The target is a phosphoesterase from Eubacterium.

Target sequence: MKERGDNMRILVISDSHGQLGNLNEILKEAGKVDRVIHLGDAVGQDEEIREMCGCPVTIVRGNCDFYSKNELVEIVEEENVKIFATHGHRFNVEYSVNDLCNAAREEGCSVALYGHTHVPDVSYCKDVLVMNPGSISRPRQASGRPTYGIVTIGSNGEARADTYSL

Starting nanobody, numbered sequentially along the chain: QVQLVESGGGLVQAGGSLRLSCAASGSISSDDAFGWYRQAPGKQRELVAAIYDEGFAMYADSVKGRFTLSRDNAKNTVYLQMNSLKPEDTAVYYCNVEKHEDYWGQGTQVTVSS

Backbone model:
């Protein structure tokens, strides 16, 4: 049973590409989280990720996940907030988040999560909060540091998204 | 746009070897993963091998130990070395890259005679 006033906390990670060396440190930094969303390119390490996290984990299929039976898109609903989770490669996220944003709105989602670019970002597209957690193992932003994201959902159903680097 | 061109197929005796190539051009990078699929007559297309980068490849059980996949990122080309070929390896072999669309080559025929 959650205590009154506790926020729902979702750890968002992506693009591990067979290298989970940073995951334990990320879990320690994030602290207590209610679930984990992995946005794809786990490249065969799904069960290892589930075991390490020790809480519910949603994993979507990325473009490098050839044998995966995971969905390209998962709709995750927590505290009446609908989250559109995808790797993003099917939505041209290398160029813009417009197609992703439209798809999320069609599904009634107020949050959209994507990976693929290995670059952390938080923005709004119309009324949709959009976040890329970056890569936990293969960062492409100038800092070169592995990154992750946290989606926080308050008791009032408002969501925010933040990215962190190690 | 991505274009994929397979080559290297042909007729070979059982126990022999072939080396397939898939040359990629267009909007392709070293981070794009390549898959090799095959389709035998009357069968569904099946994944044979996939490569994420030069050092990381996965293989279907039916070809493990006999096939080796490698890539040359400077040339945007992947190679499938097929050894100890069996008649059941007879198929059209297709190269694939999954971006916002699935891109496929035209295929190259491999025929293994007994």
């Amino acid at each position: 049973m959650k205590e009154r006033g506790d926020n729902m906390r979702i750890l968002v990670i992506s693009d591990s590409h067979g290298q989970l060396g940073n995951l334990n440190e990320i879990l320690k930094e994030a602290g207590k989280v209610d679930r984990v969303i992995h946005l794809g390119d786990a490249v065969g390490q799904d069960e290892e990720i589930r075991e390490m996290c020790g809480c519910p984990v949603t994993i979507v299929r990325g473009n490098c996940d050839f044998y995966s039976k995971n969905e390209l898109v998962e709709i995750v609903e927590e505290e009446n907030v609908k989250i559109f989770a995808t790797h993003g490669h099917r939505f041209n996220v290398e160029y813009s988040v417009n197609d992703l944003c439209n798809a999320a709105r069609e599904e009634g989602c107020s949050v959209a999560l994507y990976g693929h670019t290995h670059v952390p970002d938080v923005s709004y597209c119309k009324d949709v909060l959009v976040m890329n957690p970056g890569s936990i193992s293969r960062p492409r932003q100038a800092s070169g540091r592995p990154t992750y994201g946290i989606v926080t959902i308050g008791s009032n159903g408002e969501a925010r998204a933040d990215t962190y680097s190690l | 746009q991505v274009q994929l061109v397979e080559s290297g197929g042909g007729l070979v005796q059982a126990g022999g070897s072939l080396r397939l190539s898939c040359a990629a051009s267009g909007s392709i990078s070293s981070d794009d993963a390549f898959g090799w699929y095959r389709q035998a007559p009357g069968k569904q297309r099946e994944l044979v091998a996939a490569i994420y980068d030069e050092g990381f490849a996965m293989y279907a059980d039916s070809v493990k130990g006999r096939f080796t996949l490698s890539r040359d990122n400077a040339k945007n080309t992947v190679y499938l070395q097929m050894n100890s070929l069996k008649p059941e390896d007879t198929a059209v072999y297709y190269c694939n890259v999954e971006k916002h669309e699935d891109y496929w080559g035209q295929g190259t025929q491999v025929t293994v005679s007994s």

Every structure and binding effect described here, however plausible, comes from computation and has not been measured.

The replacements E98->S/H100->D in the nanobody were predicted to be severely damaging. In the starting design, E98 of CDR3 formed salt bridges with the target's R61 and R90 and a hydrogen bond with its H89. Nearby, the binder's H100 made a backbone hydrogen bond to H89 and lay against the target's N92. The mutant could not be placed reliably on the target. Serine lacks both the charge and the reach of glutamate, a likely explanation, although the two replacements were not separated.

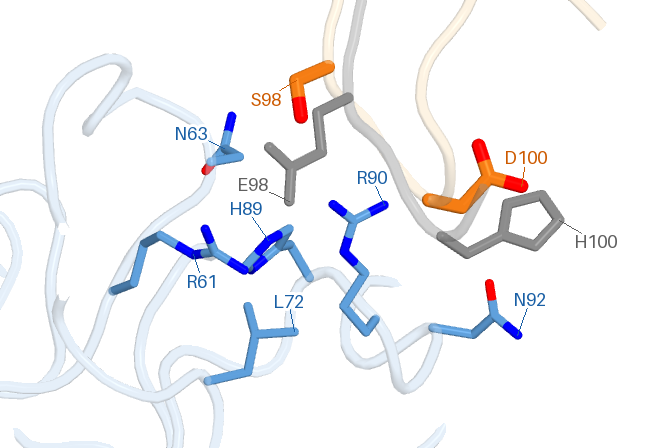
E98->S/H100->D near the target's R61, H89, R90 and N92, with old side chains gray, new ones orange and target residues blue. In every panel, a dashed line is a polar contact in that particular model; the text goes by what most predictions agree on, which may be fewer bonds.

G35->L/E98->N/K99->L also scored far below the starting design, and its binding mode was uncertain. The binder's G35 had only grazed the target's F66, and K99 had made marginal contact with the target's H89, R90 and E94. Asparagine at 98 could still form hydrogen bonds but could not balance the charge of two arginines. Either leucine may have added to the loss.

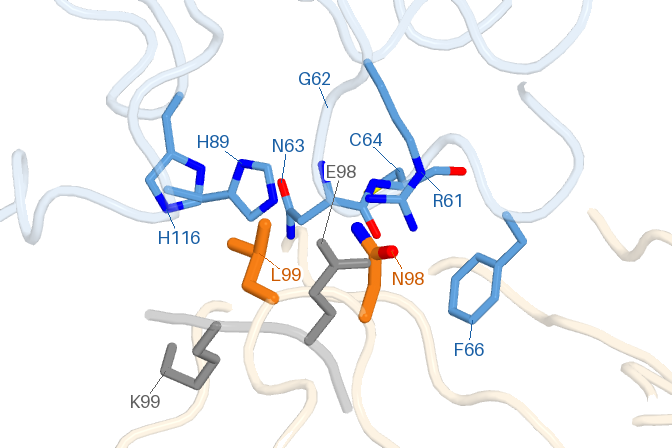
E98->N/K99->L laid onto the earlier pose, with target residues including R61, F66 and H89.

With F56->L/Y59->F in CDR2, the modelled interface was essentially unchanged. The binder's F56 had rested on the target's V43, whereas the smaller leucine only brushed V43 and H17. Position 59 went from slight contact with the target's Y67 to a backbone hydrogen bond with it, which needs no particular side chain. The pair was tolerated, but the starting design remained the running best.

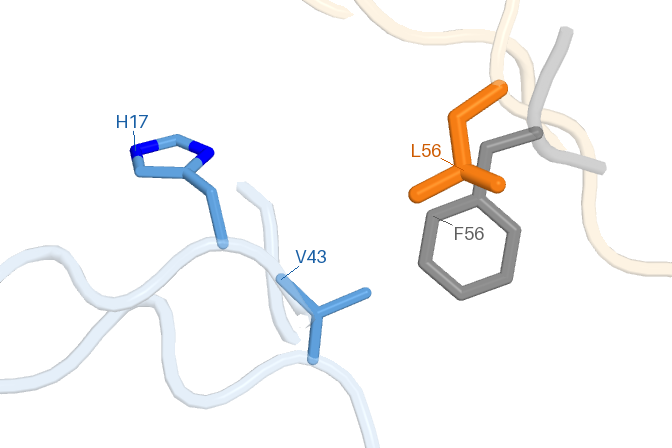
F56->L beside the target's H17 and V43.

A33->V/F34->Y in CDR1 was predicted to diminish binding. The binder's A33 had fitted against the target's C64 and F66, while F34 hardly reached F66. No dependable complex emerged for the mutant. A branched valine may have been too bulky for the space that suited a methyl group, though an effect of the new tyrosine could not be excluded.

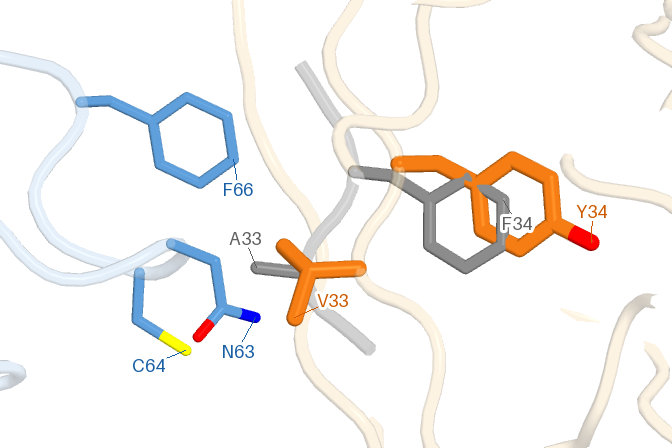
A33->V/F34->Y near the target's N63, C64 and F66.

The modelled interface deteriorated sharply with A50->L/E98->T/H100->N, leaving no clear binding mode. Threonine could not reproduce the salt bridges of the binder's E98, and asparagine replaced the histidine that had touched the target's N92. In CDR2, A50 had already been in contact with the target's F66, so leucine may have crowded that ring.

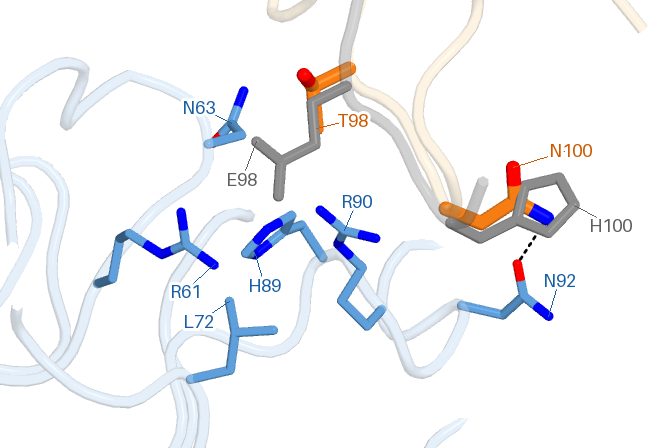
E98->T/H100->N near the target's R61, H89, R90 and N92.

D31->E/E98->D scored far below the running best despite preserving both negative charges. The binder's D31 had formed a salt bridge with the target's R140, and E98 had spanned the target's R61 and R90. One side chain grew by a methylene group and the other shrank by one, and the mutant's position became uncertain. Charge alone was evidently insufficient, and the placement of at least one carboxylate probably mattered.

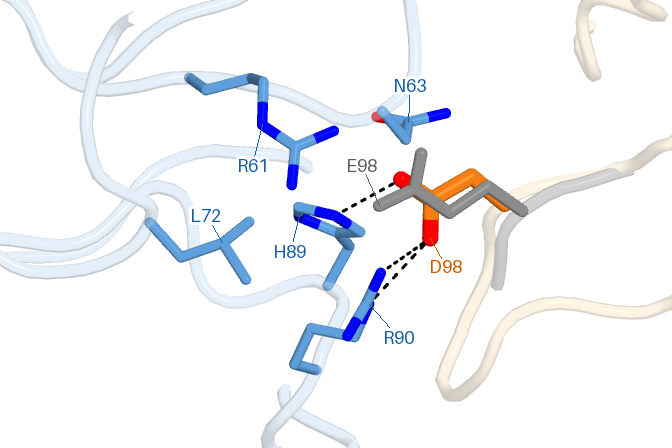
E98->D beside the target's R61, H89 and R90.

Y52->M/H100->E was predicted to be advantageous and became the running best. In CDR2, methionine kept the tyrosine's contacts with the target's V43 and C64, but gave up contact with F66 and a hydrogen bond to the C64 backbone. Glutamate at 100 preserved the backbone hydrogen bond to the target's H89 and the contact with N92, so histidine was not required there. Elsewhere, the binder's A33 lost touch with C64, and its D32 came close to the like-charged E94 of the target. These contacts did not explain the gain.

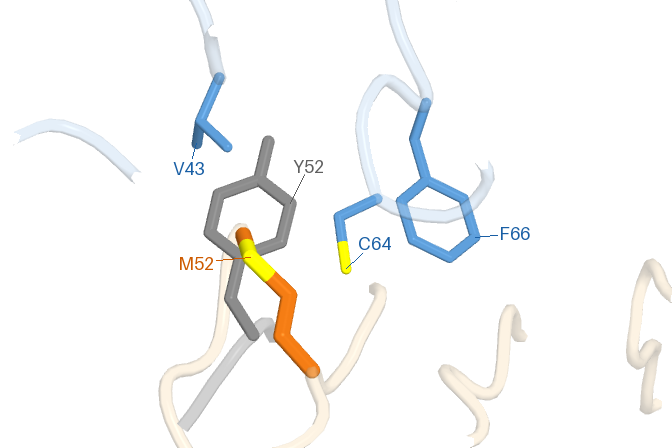
Y52->M against the target's V43, C64 and F66.

Built on that design, D31->W/G35->F/D53->H/K99->Q was predicted to diminish binding greatly. In the running best, the binder's D31 and D53 both paired with the target's R140, and K99 paired with the target's E94. The mutant removed all three salt bridges and put a large ring at 35, close to the target's F66. It had no reliable placement, and lost charge pairing could not be distinguished from crowding as the cause.

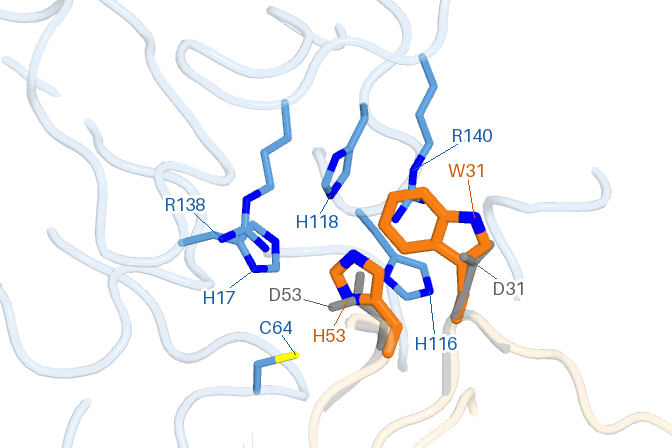
D31->W/D53->H laid onto the earlier pose, with the target's H116, H118, R138 and R140.

For D31->Y/D102->F, the prediction was again heavy damage, with no well-defined complex. Aromatic rings replaced two of the binder's aspartates, one paired with the target's R140 and the other, in CDR3, with its R90. Rings can stack on arginine but cannot neutralize it, which may have made them poor substitutes here.

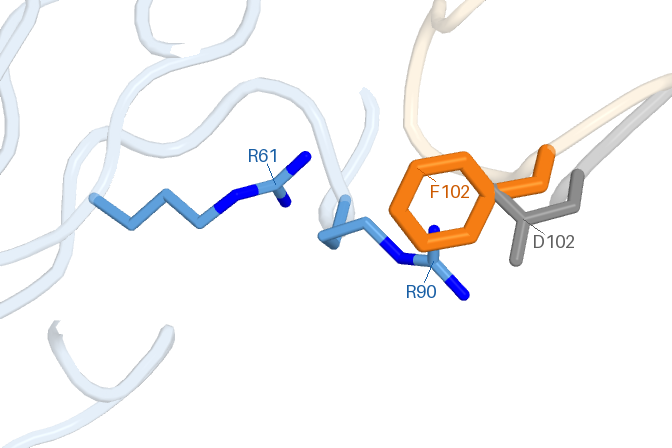
D102->F laid onto the earlier pose, beside the target's R61 and R90.

The modelled interface improved with S30->W/D31->N/M58->V, and all three replacements were carried forward. The binder's S30 had made no consistent contact, whereas tryptophan lay against the target's T117, H118 and R140. Asparagine at 31 gave up the salt bridge to R140 but formed hydrogen bonds to both the side chain and the backbone of the target's H116, and another through its own backbone to the target's N63. Valine at 58 lost the methionine's contact with the target's Y67 and only grazed F66, while the binder's E54 lost contact with the target's R138. The new CDR1 interactions probably outweighed these losses, and position 31 clearly did not have to be charged.

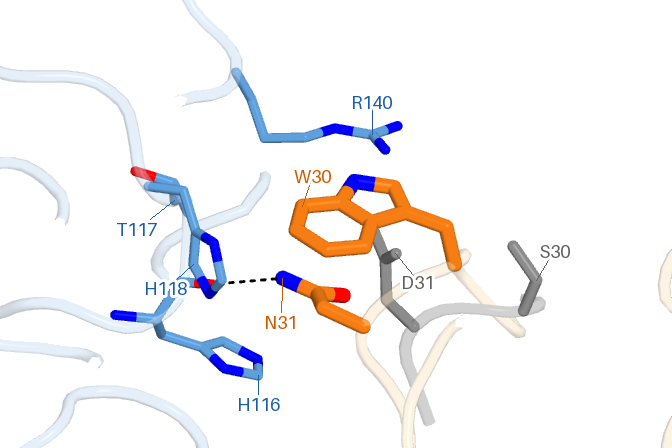
S30->W/D31->N beside the target's H116, T117, H118 and R140.

W30->E/A50->Q fell far below the new running best and could not be positioned with confidence. Glutamate might have paired with the target's R140, but it lacked the broad face that tryptophan had presented to the target's T117, H118 and R140. Glutamine at 50 also brought a longer, polar side chain to the target's F66. Either change could have been responsible.

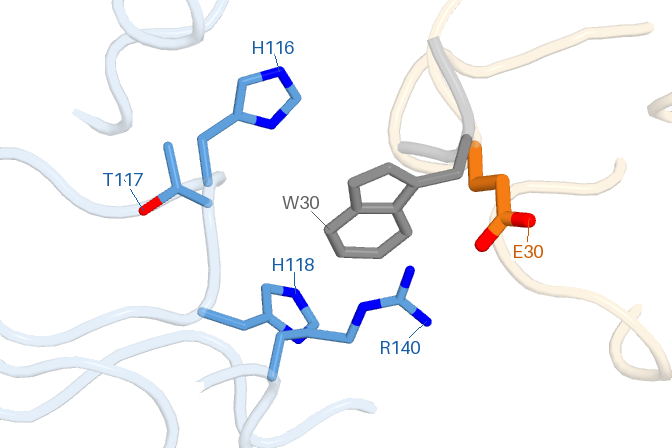
W30->E laid onto the earlier pose, near the target's T117, H118 and R140.

W30->Y/D32->L was predicted to be very damaging as well. Tyrosine made only glancing contact with the target's T117 and R140 and no longer lay against H118. Leucine at 32 removed the like-charge encounter with the target's E94 but found no steady partner, and the binder's D53 lost the salt bridge it had been making with the target's R138. The smaller ring seemed unable to cover the tryptophan's site, although the leucine may have contributed by altering the loop.

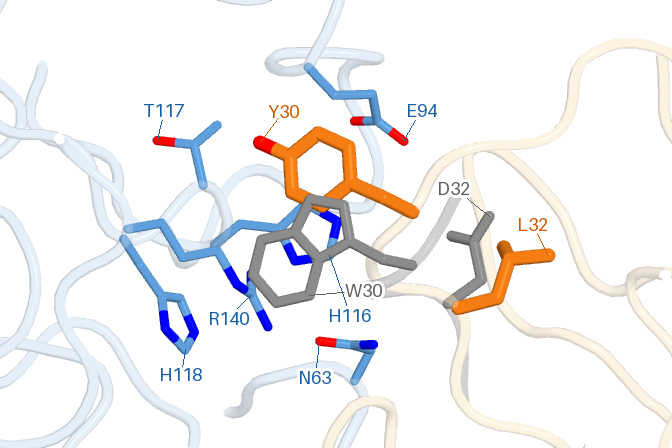
W30->Y/D32->L with the target's E94, T117, H118 and R140.

A large predicted loss followed W30->S/N31->D/V58->K/E98->A, and the binding mode was unresolved. The first two replacements restored the starting residues, removing the tryptophan and the amide that had engaged the target's H116. Lysine placed a charge near the target's F66, and alanine removed the carboxylate between its R61 and R90. Since S30 and D31 had supported a defined complex before, the changes at 98 and 58 were likelier causes of its disappearance.

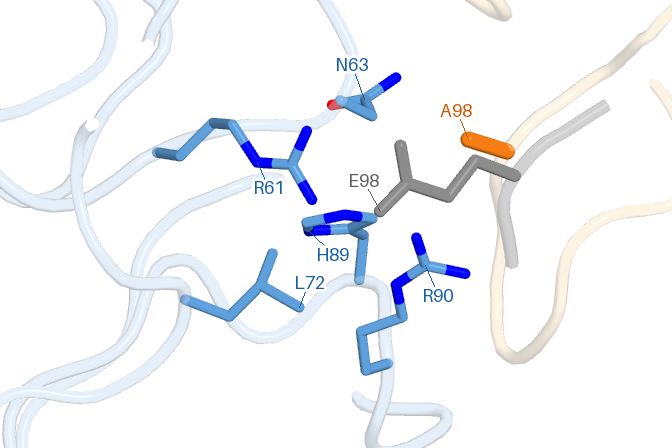
E98->A beside the target's R61, H89 and R90.

S27->A/A50->M/D53->N/D102->P scored far below the running best, with no trustworthy placement. The binder's S27 had barely reached the target's Y95, but D53 and D102 had formed salt bridges with the target's R138 and R90, respectively. Both charges were removed, proline constrained the CDR3 backbone, and methionine added bulk against the target's F66. No single cause could be assigned.

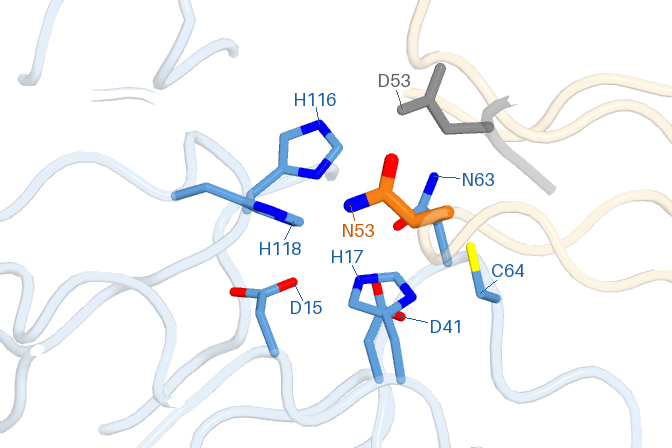
D53->N laid onto the earlier pose, with target residues including H17, H116 and H118.

G35->A/G55->D/V58->M/Y59->R was predicted to boost binding and became the running best. Neither of the binder's glycines had made steady contact. Alanine at 35 now touched the target's F66, and aspartate at 55 lay against the target's R138, though without a salt bridge. Methionine, restored at 58, contacted both F66 and Y67 of the target, and the binder's F56 gained contacts with C64 and F66. Arginine at 59 had no consistent partner, where tyrosine had grazed Y67. Fuller enclosure of F66 was a plausible source of the gain, although no replacement was tested alone.

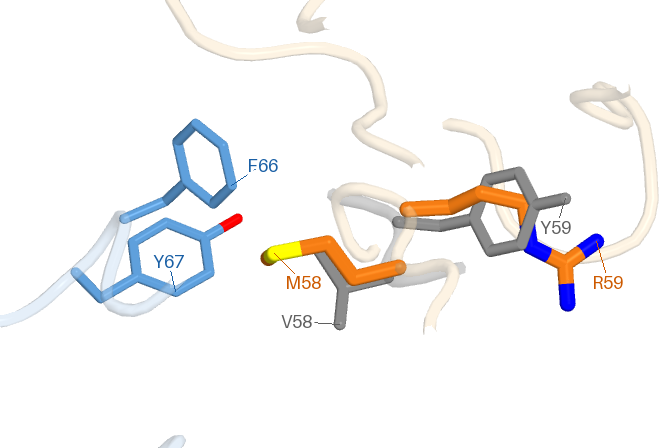
V58->M/Y59->R beside the target's F66 and Y67.

This mutant was the best design overall. It scored far above the start, had a confidently predicted interface, and carried S30->W/D31->N/G35->A/Y52->M/G55->D/Y59->R/H100->E.

Final sequence: QVQLVESGGGLVQAGGSLRLSCAASGSISWNDAFAWYRQAPGKQRELVAAIMDEDFAMRADSVKGRFTLSRDNAKNTVYLQMNSLKPEDTAVYYCNVEKEEDYWGQGTQVTVSS

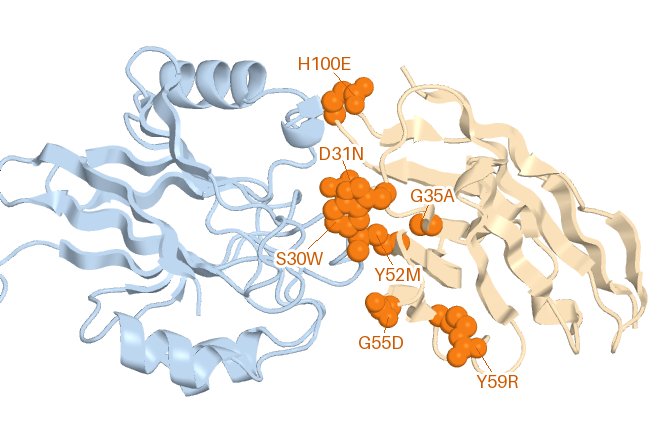
The final complex, with the target pale blue, the binder pale orange and side chains that differ from the start as orange spheres.

Against this target, the predictions favor a binder that combines well-placed acidic groups with closely fitted nonpolar contacts. Glutamate at 98 serves the target's R61, H89 and R90, and every mutant that replaced it fared far worse, even with aspartate, though always alongside other changes. Aspartates at 102 and 53 pair with the target's R90 and R138, and lysine at 99 with its E94. In CDR1, the favored combination is tryptophan at 30 against the target's H118 and R140, with asparagine at 31 hydrogen-bonded to its H116.

Around the target's F66 and Y67, the predictions favor alanines at the binder's positions 33, 35 and 50, supported by L47, F56 and M58, with M52 on the target's neighboring C64. Positions 56, 58, 59 and 100 accepted some variation. The changes to avoid, as far as combined replacements can show, are enlarging the three alanines, shrinking W30, and removing the charged side chains at 53, 98, 99 and 102.